# Substitutions in a Nanobody Modelled Against a DinB Family Protein

The target was a DinB family protein from a Bacteroidota bacterium, possibly one domain of a longer chain. The binder was a nanobody of 116 residues.

Target sequence: MKSTPLLPTEYNSYFKGYLDKVTTTSLMDSLQLGLDRTVALFESIPPEREDYRYKVGKWTPRDILQHIIDTERVFTYRALQFARGTDVVLQGFDQNEFAANSCANSRTLEDMLVEYRSVRKSTLQFAKSCSQDILVRRGVVGDSPLSVRAALYIVCGHEIHHCEIIRERYL

Starting binder sequence: QVQLVESGGGLVQPGGRLRLSCAASGFTFSSYDMQWYRQSPGTERELVAAIELGGYFKDYGDSVKGRFTISRDNAKTTVYLEMNSLKPEDTATYYCSAEGLRTEYWGRGTQVTVSS

Co-folded model of the target and the binder:
Amino acid sequence: MKSTPLLPTEYNSYFKGYLDKVTTTSLMDSLQLGLDRTVALFESIPPEREDYRYKVGKWTPRDILQHIIDTERVFTYRALQFARGTDVVLQGFDQNEFAANSCANSRTLEDMLVEYRSVRKSTLQFAKSCSQDILVRRGVVGDSPLSVRAALYIVCGHEIHHCEIIRERYL
Amino acid sequence: QVQLVESGGGLVQPGGRLRLSCAASGFTFSSYDMQWYRQSPGTERELVAAIELGGYFKDYGDSVKGRFTISRDNAKTTVYLEMNSLKPEDTATYYCSAEGLRTEYWGRGTQVTVSS
Repeated sequence: MKSTPLLPTEYNSYFKGYLDKVTTTSLMDSLQLGLDRTVALFESIPPEREDYRYKVGKWTPRDILQHIIDTERVFTYRALQFARGTDVVLQGFDQNEFAANSCANSRTLEDMLVEYRSVRKSTLQFAKSCSQDILVRRGVVGDSPLSVRAALYIVCGHEIHHCEIIRERYL
Repeated sequence: QVQLVESGGGLVQPGGRLRLSCAASGFTFSSYDMQWYRQSPGTERELVAAIELGGYFKDYGDSVKGRFTISRDNAKTTVYLEMNSLKPEDTATYYCSAEGLRTEYWGRGTQVTVSS
């Protein structure tokens, strides 16, 4: 059963697996619940596991948290562009290049969670400011359709995916 | 029965290209993150590329960035690795891997040899 109000035309099928993980019907509740759960989860990681890789070449928890933060910034920027602009076409981003150029593994999880909370609080205020007419506005990223609300729900589903990995592989 | 079957390996000259495929069966492919690893004799297994369950988020090892592209086709339950500008140091056995939350599957590997 679908738990988000999204039509399939509002997002590329790339994101369906993430969106299926969002179990609340309210965007604002999903964003807030995600904030509370993600912070609690990362705070629960033992200090000796903060640079742990469960397999050669896999990310550390700090890399994963940075990826969650970066993805939220990128998708909220897309949401902003589609909320404010007309006929907007945006380019994708390379998460690999972003991770490689981050300083995630030189930061404490505590410091990174300060950033995470700040970014999510900003996202919550943006989402709260959007009327229903704004939330359904669409643009294109590369060849892919994306609505304002789909971008924000993807933030929620994407972090759920990574939090599941943290729970199963890093604790 | 779970299977990951790699194909497309072979002998190629430096600067050449290959396309690896990994056909998957026996599990819900669209729920798994997929990876390519490689290993040369006397070395540790190295992550080459990773792709998340929907195909949007990708990751690459430093030595292959800009030269290799991972992709997946969930309808065909297949993951691909396009390898361009191949170098002798890319010579290795390439393994396909599928990771779920509590499960991990590996293919048997396909050999790629890059030599002049």

Residues were numbered sequentially along each chain as shown, not by an antibody scheme. The structures and the outcomes alike were computed; no experiment has yet checked any of these effects.

The modelled site combined target helices with nearby loops. In the starting design, the binder's CDR2 carried much of the contact. Its Phe57 lay among the target's Tyr18, His67, Thr71, Phe93, Gln95 and His158, while its Tyr56 met Tyr14, Phe15, Phe75 and Arg78. The binder's Leu53 sat against the target's Gly17, Tyr18 and His161, and its Asp59 reached Trp59. CDR3 faced a charged region: the binder's Glu99 and Glu104 lay near the target's Lys55, and its Arg102 near Glu168.

In each round, substitutions were made in the incumbent, the best design so far, and the result was compared with it.

## 1. Isoleucine in place of Phe57, aspartate in place of Thr103

Logged: isoleucine in place of Phe57 with aspartate in place of Thr103. Predicted affinity for the target: far worse. The starting design remained the incumbent. Phe57 had filled a mixed aromatic and polar pocket on the target, and the backbone of Thr103 had hydrogen-bonded to the target's Arg169. With both residues changed, the model offered no dependable placement for either. Isoleucine is greasy but not aromatic, which may have mattered; the pair leaves the two effects unseparated.

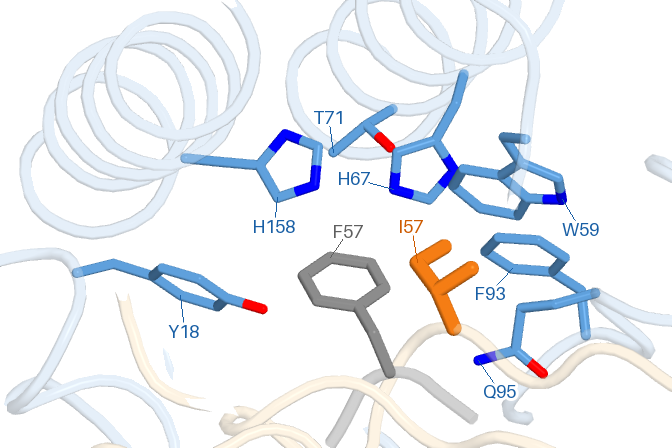
Close-up of isoleucine in place of the binder's Phe57 (old side chain gray, new one orange), with target residues including Tyr18, His67, Phe93 and His158 in blue. In every panel, a dashed line is a polar contact in that particular model; only those that persist from model to model count as bonds in the text.

## 2. Serine in place of Tyr56

With serine in place of Tyr56, the modelled interaction with the target was greatly weakened, and the incumbent stood. Tyr56 had rested on the target's Tyr14, Phe15 and Phe75 and hydrogen-bonded to Arg78. Serine's position could not be modelled with confidence. It keeps a hydroxyl but has no ring, so it probably could not replace the combination of aromatic surface and polar reach.

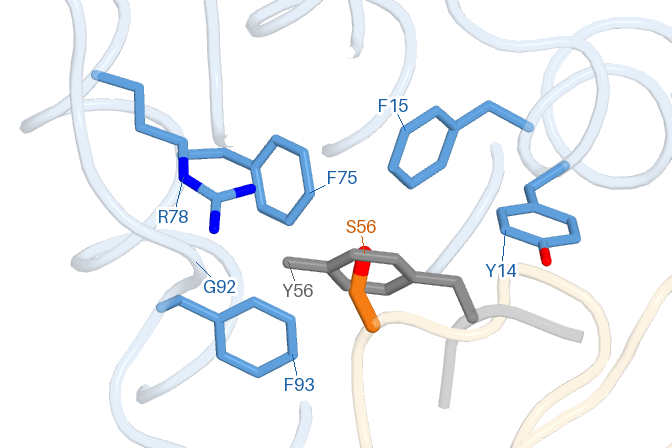
Close-up of serine in place of the binder's Tyr56, with the target's Tyr14, Phe15, Phe75 and Arg78 among the residues drawn.

## 3. Valine in place of Leu101, glycine in place of Arg102

Valine in place of Leu101 and glycine in place of Arg102, on the target: probable improvement, by a plain margin. This double variant became the incumbent. Leu101 had touched the target's Glu164 and Glu168; Val101 kept only Glu164. Arg102 had formed a salt bridge with Glu168, which Gly102 merely brushed. Elsewhere, the binder's Glu44 and Glu46 now packed against the target's Val56, and the backbone of Leu47 hydrogen-bonded to that residue's backbone. These gains may have outweighed the lost salt bridge, but the contacts do not settle the matter or show which substitution helped.

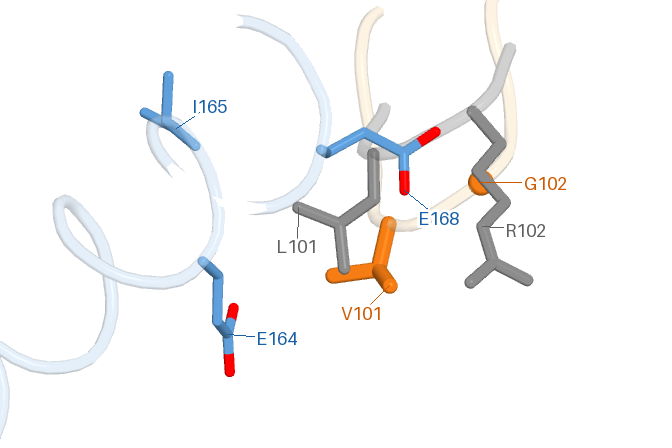
Close-up of valine in place of the binder's Leu101 and glycine in place of its Arg102, near the target's Glu164, Ile165 and Glu168.

## 4. Phenylalanine in place of Tyr56, arginine in place of Lys58

Per the model, binding with phenylalanine in place of Tyr56 and arginine in place of Lys58 moved downward relative to the incumbent, which was retained. Phe56 still lay on the target's Tyr14, Phe15 and Phe75, and added Phe93, but the hydrogen bond to Arg78 was gone. At position 58, lysine had made only slight contact with Gln95 and Asn96; arginine's backbone hydrogen-bonded to Gln95. The binder's Glu99 also exchanged a salt bridge with the target's Lys55 for one with Arg169. Loss of the tyrosine hydroxyl is a plausible cause, though this pair alone cannot assign it.

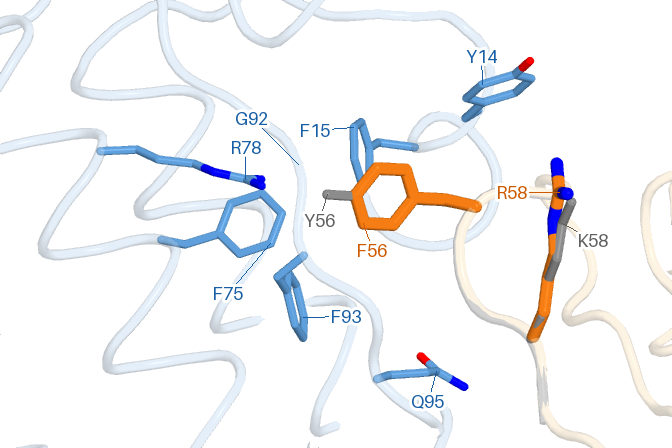
Close-up of phenylalanine in place of the binder's Tyr56 and arginine in place of its Lys58, with the target's Tyr14, Phe15, Phe75, Arg78 and Gln95 among the residues drawn.

## 5. Arginine in place of Lys58

The variant with arginine in place of Lys58 — no gain, no loss in predicted binding. The incumbent kept its lysine. As in the previous round, the residue's backbone gained a hydrogen bond to the target's Gln95, while the binder's Glu52 lost its packing on Tyr18. Both side chains are long and positively charged, which probably explains why the exchange mattered so little.

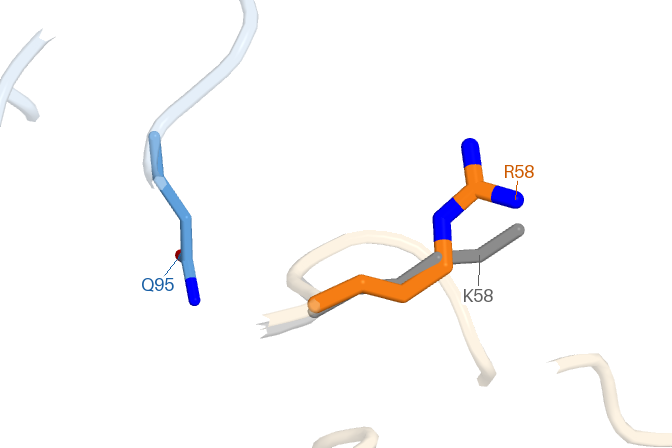
Close-up of arginine in place of the binder's Lys58, with the target's Gln95.

## 6. Phenylalanine in place of Tyr56

Swapped into the incumbent on its own, phenylalanine in place of Tyr56 was predicted to impair binding severely, and it was not carried forward. Tyrosine had combined aromatic packing with a hydrogen bond to the target's Arg78. Phenylalanine retains the ring and lacks the hydroxyl, so the missing polar contact is the likeliest cost. No trustworthy pose emerged for it here. Why the fall was steeper than when Arg58 was also present is not explained by the contacts.

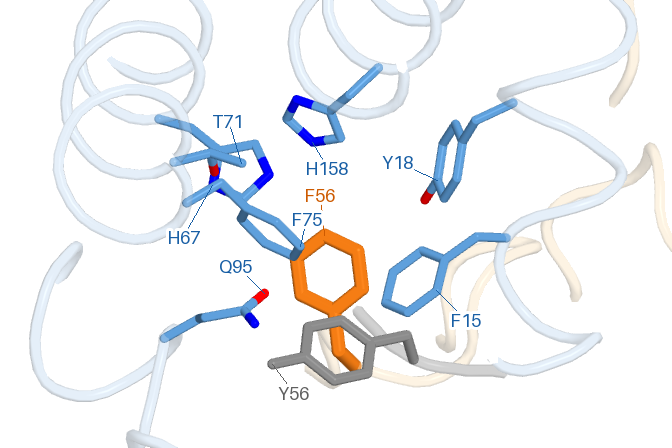
Close-up of phenylalanine in place of the binder's Tyr56, with target residues including Phe15, Tyr18, Phe75 and His158.

## 7. Leucine in place of Tyr56

Logged: leucine in place of Tyr56. Predicted affinity for the target: worse, so the incumbent was unchanged. Leu56 held on to the target's Phe15 and Phe75 but gave up Tyr14 and the hydrogen bond to Arg78. New hydrogen bonds arose elsewhere, from the binder's Glu52 to His158 and from the backbones of Gly54 and Arg72 to Tyr18 and Tyr14. Meanwhile, Glu52 and Phe57 stopped packing on Tyr18. Leucine is nonpolar and cannot replace the hydrogen bond to Arg78, a likely part of the loss.

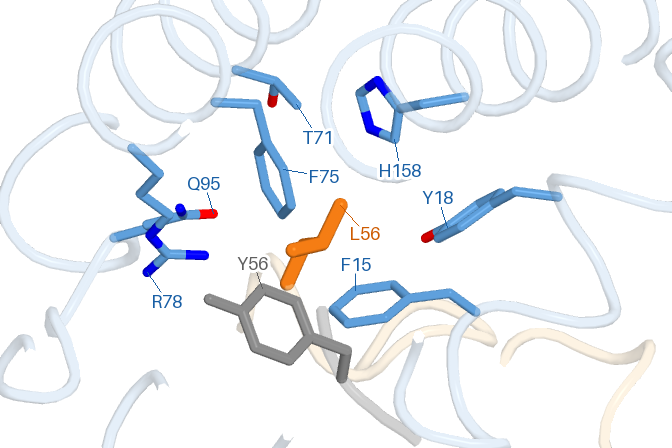
Close-up of leucine in place of the binder's Tyr56, with the target's Phe15, Phe75 and Arg78 among the residues drawn.

## 8. Alanine in place of Gly100, asparagine in place of Gly102

In the variant with alanine in place of Gly100 and asparagine in place of Gly102, the predicted interaction with the target was greatly weakened. The incumbent kept both glycines. Locally, contact had increased: the backbone of Ala100 hydrogen-bonded to the target's Arg169, and Asn102 packed against Glu168, as did Val101. But the binder's Tyr37 lost its contact with Lys55, and Glu44 and Glu46 lost theirs with Val56. Those losses may have contributed; the pair does not show which substitution was responsible.

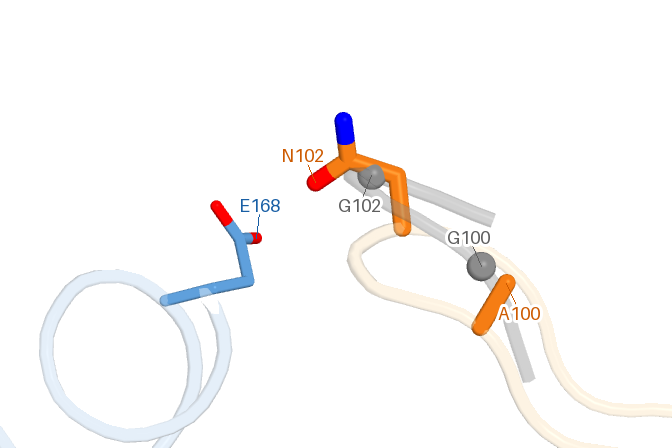
Close-up of alanine in place of the binder's Gly100 and asparagine in place of its Gly102, with the target's Glu168.

## 9. Methionine in place of Phe57

Methionine in place of Phe57, on the target: probable impairment, and a large one. The incumbent kept Phe57, which packed among the target's Tyr18, His67, Thr71, Gln95 and His158. Methionine is nonpolar too, but flexible and without a ring, and the model could not place it reliably. This single change suggests that greasiness alone does not suffice in the pocket.

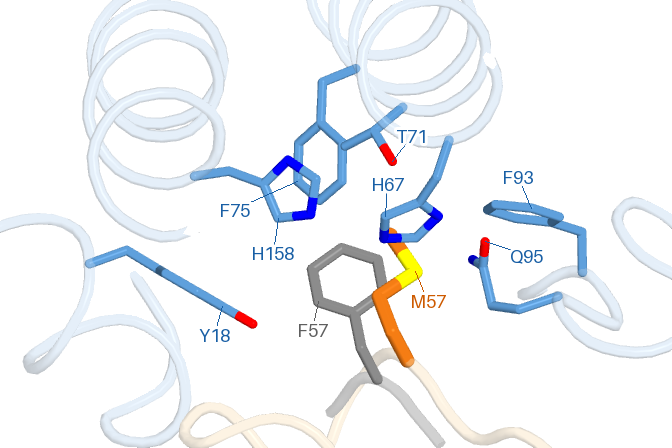
Close-up of methionine in place of the binder's Phe57, with target residues including Tyr18, His67, Thr71 and His158.

## 10. Arginine in place of Leu53

Per the model, binding with arginine in place of Leu53 moved sharply downward relative to the incumbent, which stayed in place. Leu53 had packed on the target's Gly17, Tyr18 and His161. Arginine had no convincing modelled position. Its positive charge was probably a poor substitute for a compact nonpolar side chain at this contact.

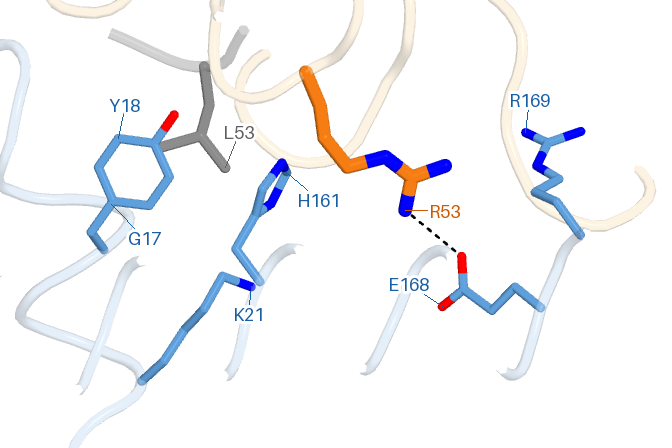
Close-up of arginine in place of the binder's Leu53, with the target's Gly17, Tyr18, Lys21 and His161 among the residues drawn.

## 11. Methionine in place of Tyr56

The variant with methionine in place of Tyr56 — a drop, with far worse predicted binding to the target. Tyr56 therefore stayed, along with its contacts to the target's Tyr14, Phe15 and Phe75 and its hydrogen bond to Arg78. Methionine's placement was too uncertain to interpret. It offers neither a ring nor a hydroxyl, which probably left both roles unfilled.

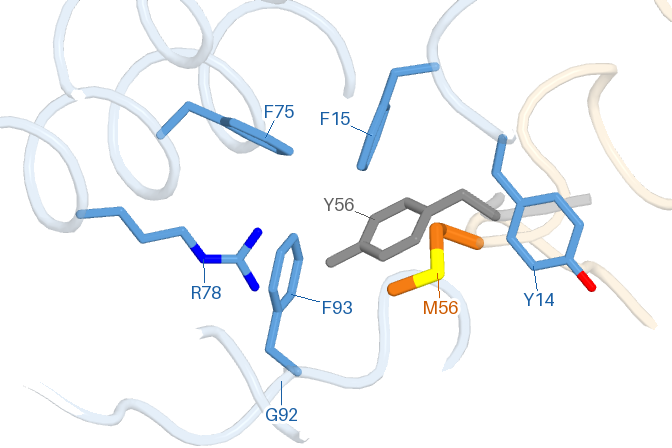
Close-up of methionine in place of the binder's Tyr56, with the target's Tyr14, Phe15, Phe75 and Arg78 among the residues drawn.

## 12. Threonine in place of Phe57, tryptophan in place of Glu99

Swapped into the incumbent together, threonine in place of Phe57 and tryptophan in place of Glu99 were predicted to impair binding severely, and neither was kept. Phe57 had occupied the pocket around the target's Tyr18, His67 and His158; Glu99 had bonded to Tyr54 and formed a salt bridge with Lys55. Neither replacement could be positioned credibly. Threonine lacks an aromatic ring and tryptophan lacks a negative charge, so either could have done harm.

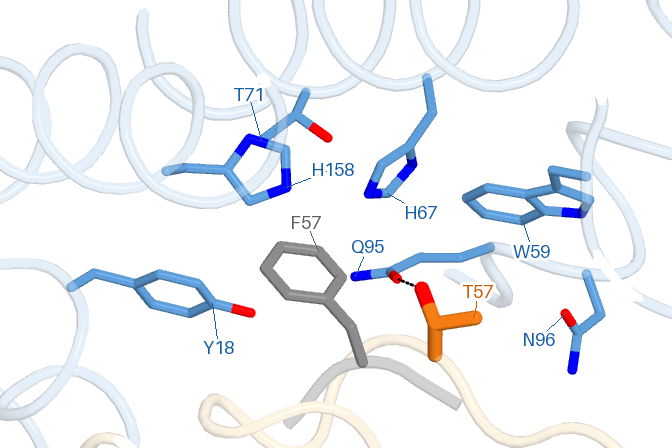
Close-up of threonine in place of the binder's Phe57, with target residues including Tyr18, His67, Thr71 and His158.

## 13. Serine in place of Asp59

Logged: serine in place of Asp59. Predicted affinity for the target: improved, by a plain margin, and the variant became the incumbent. Asp59 had hydrogen-bonded to and packed on the target's Trp59. Ser59 made only light contact with Trp59, Gln95 and Asn96. The binder's Gln35 gained packing on Lys58, while Glu52 lost its packing on Tyr18. On balance, these contacts do not explain the gain.

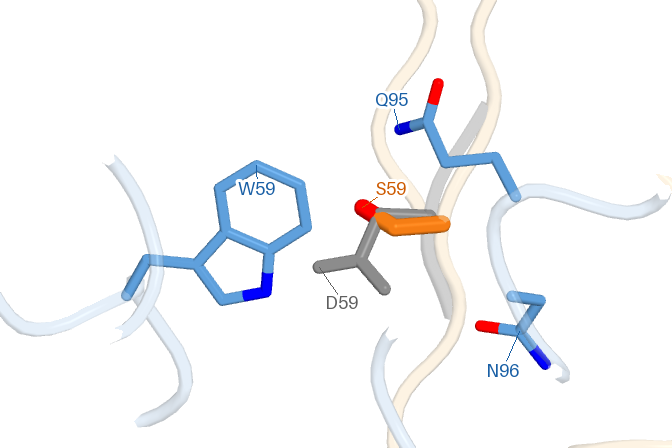
Close-up of serine in place of the binder's Asp59, with the target's Trp59, Gln95 and Asn96.

## 14. Asparagine in place of Phe57, aspartate in place of Glu104

In the variant with asparagine in place of Phe57 and aspartate in place of Glu104, the predicted interaction with the target was greatly weakened, so the incumbent held. Phe57 had packed in its pocket, again including Phe93, and Glu104 had formed salt bridges with the target's Lys55 and Arg169. The model found no firm position for either new residue. Asparagine is polar and has no ring, a probable handicap; aspartate keeps the charge on a shorter side chain, and its share remains unknown.

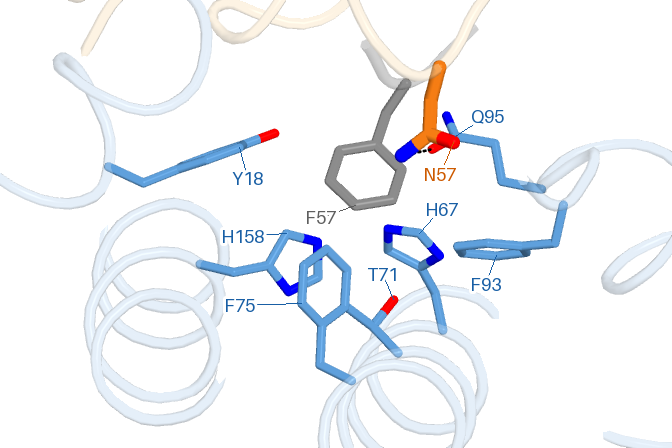
Close-up of asparagine in place of the binder's Phe57, with target residues including Tyr18, His67, Phe93 and His158.

## 15. Alanine in place of Gly100

Alanine in place of Gly100, on the target: probable improvement, again a plain one. The variant became the incumbent. Like glycine, alanine made only slight contact with the target's Arg169. The change appeared next door, where the binder's Glu99 now packed on Arg169 and formed a salt bridge with it, while Gln35 lost its packing on Lys58. The new pairing of opposite charges may account for some of the gain.

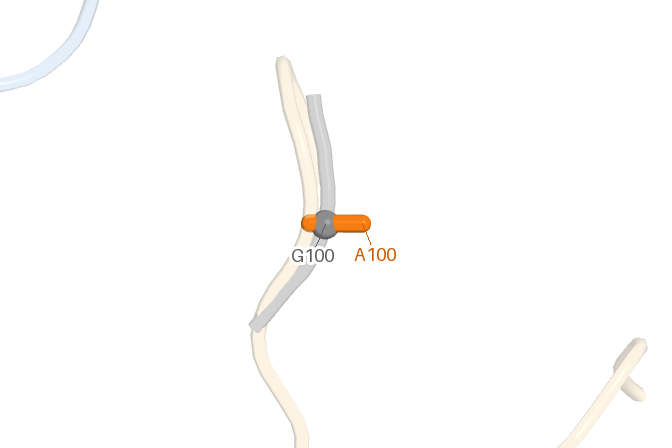
Close-up of alanine in place of the binder's Gly100, with no target residue close enough to be drawn.

## The final design

The last incumbent was the best design overall, predicted to bind far better than the start. It carried four substitutions: serine at 59, alanine at 100, valine at 101 and glycine at 102.

Final binder sequence: QVQLVESGGGLVQPGGRLRLSCAASGFTFSSYDMQWYRQSPGTERELVAAIELGGYFKSYGDSVKGRFTISRDNAKTTVYLEMNSLKPEDTATYYCSAEAVGTEYWGRGTQVTVSS

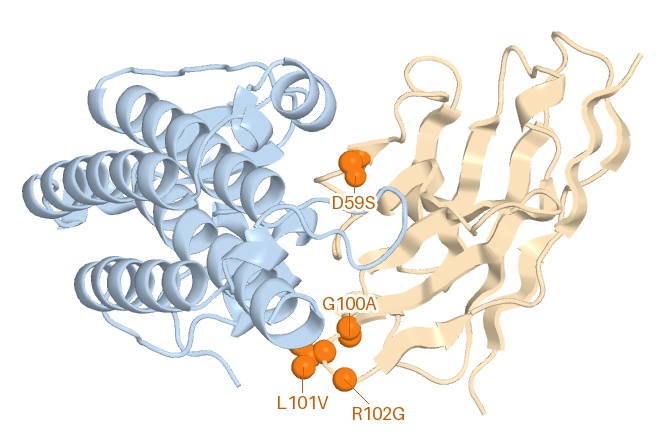
The whole final complex, with the target in pale blue, the binder in pale orange, and the side chains that differ from the start as orange spheres.

## What this target wants from a binder

The predictions favor a CDR2 anchored by two aromatic residues. At position 56, tyrosine outranked serine, phenylalanine, leucine and methionine; it suits a site that offers both aromatic surface and the target's Arg78. At position 57, phenylalanine is favored in the pocket formed by the target's Tyr18, His67, Thr71, Gln95 and His158. Methionine failed there alone, while isoleucine, threonine and asparagine failed only in company with other changes.

Position 53 calls for a nonpolar side chain such as leucine against Gly17, Tyr18 and His161; arginine is best avoided. Position 58 accepts lysine or arginine about equally. Position 59 favors serine over aspartate, for reasons the contacts leave open.

In CDR3, the predictions favor small residues at 100 to 102. Alanine at 100 helped beside Gly102 but fared badly when paired with Asn102 in an earlier background, which casts doubt on asparagine without proving it at fault. Valine at 101 and glycine at 102 helped as a pair, with their shares unknown. Acidic residues at 99 and 104 suit the target's basic Lys55 and Arg169, but they were replaced only alongside Phe57, so their individual importance remains an inference.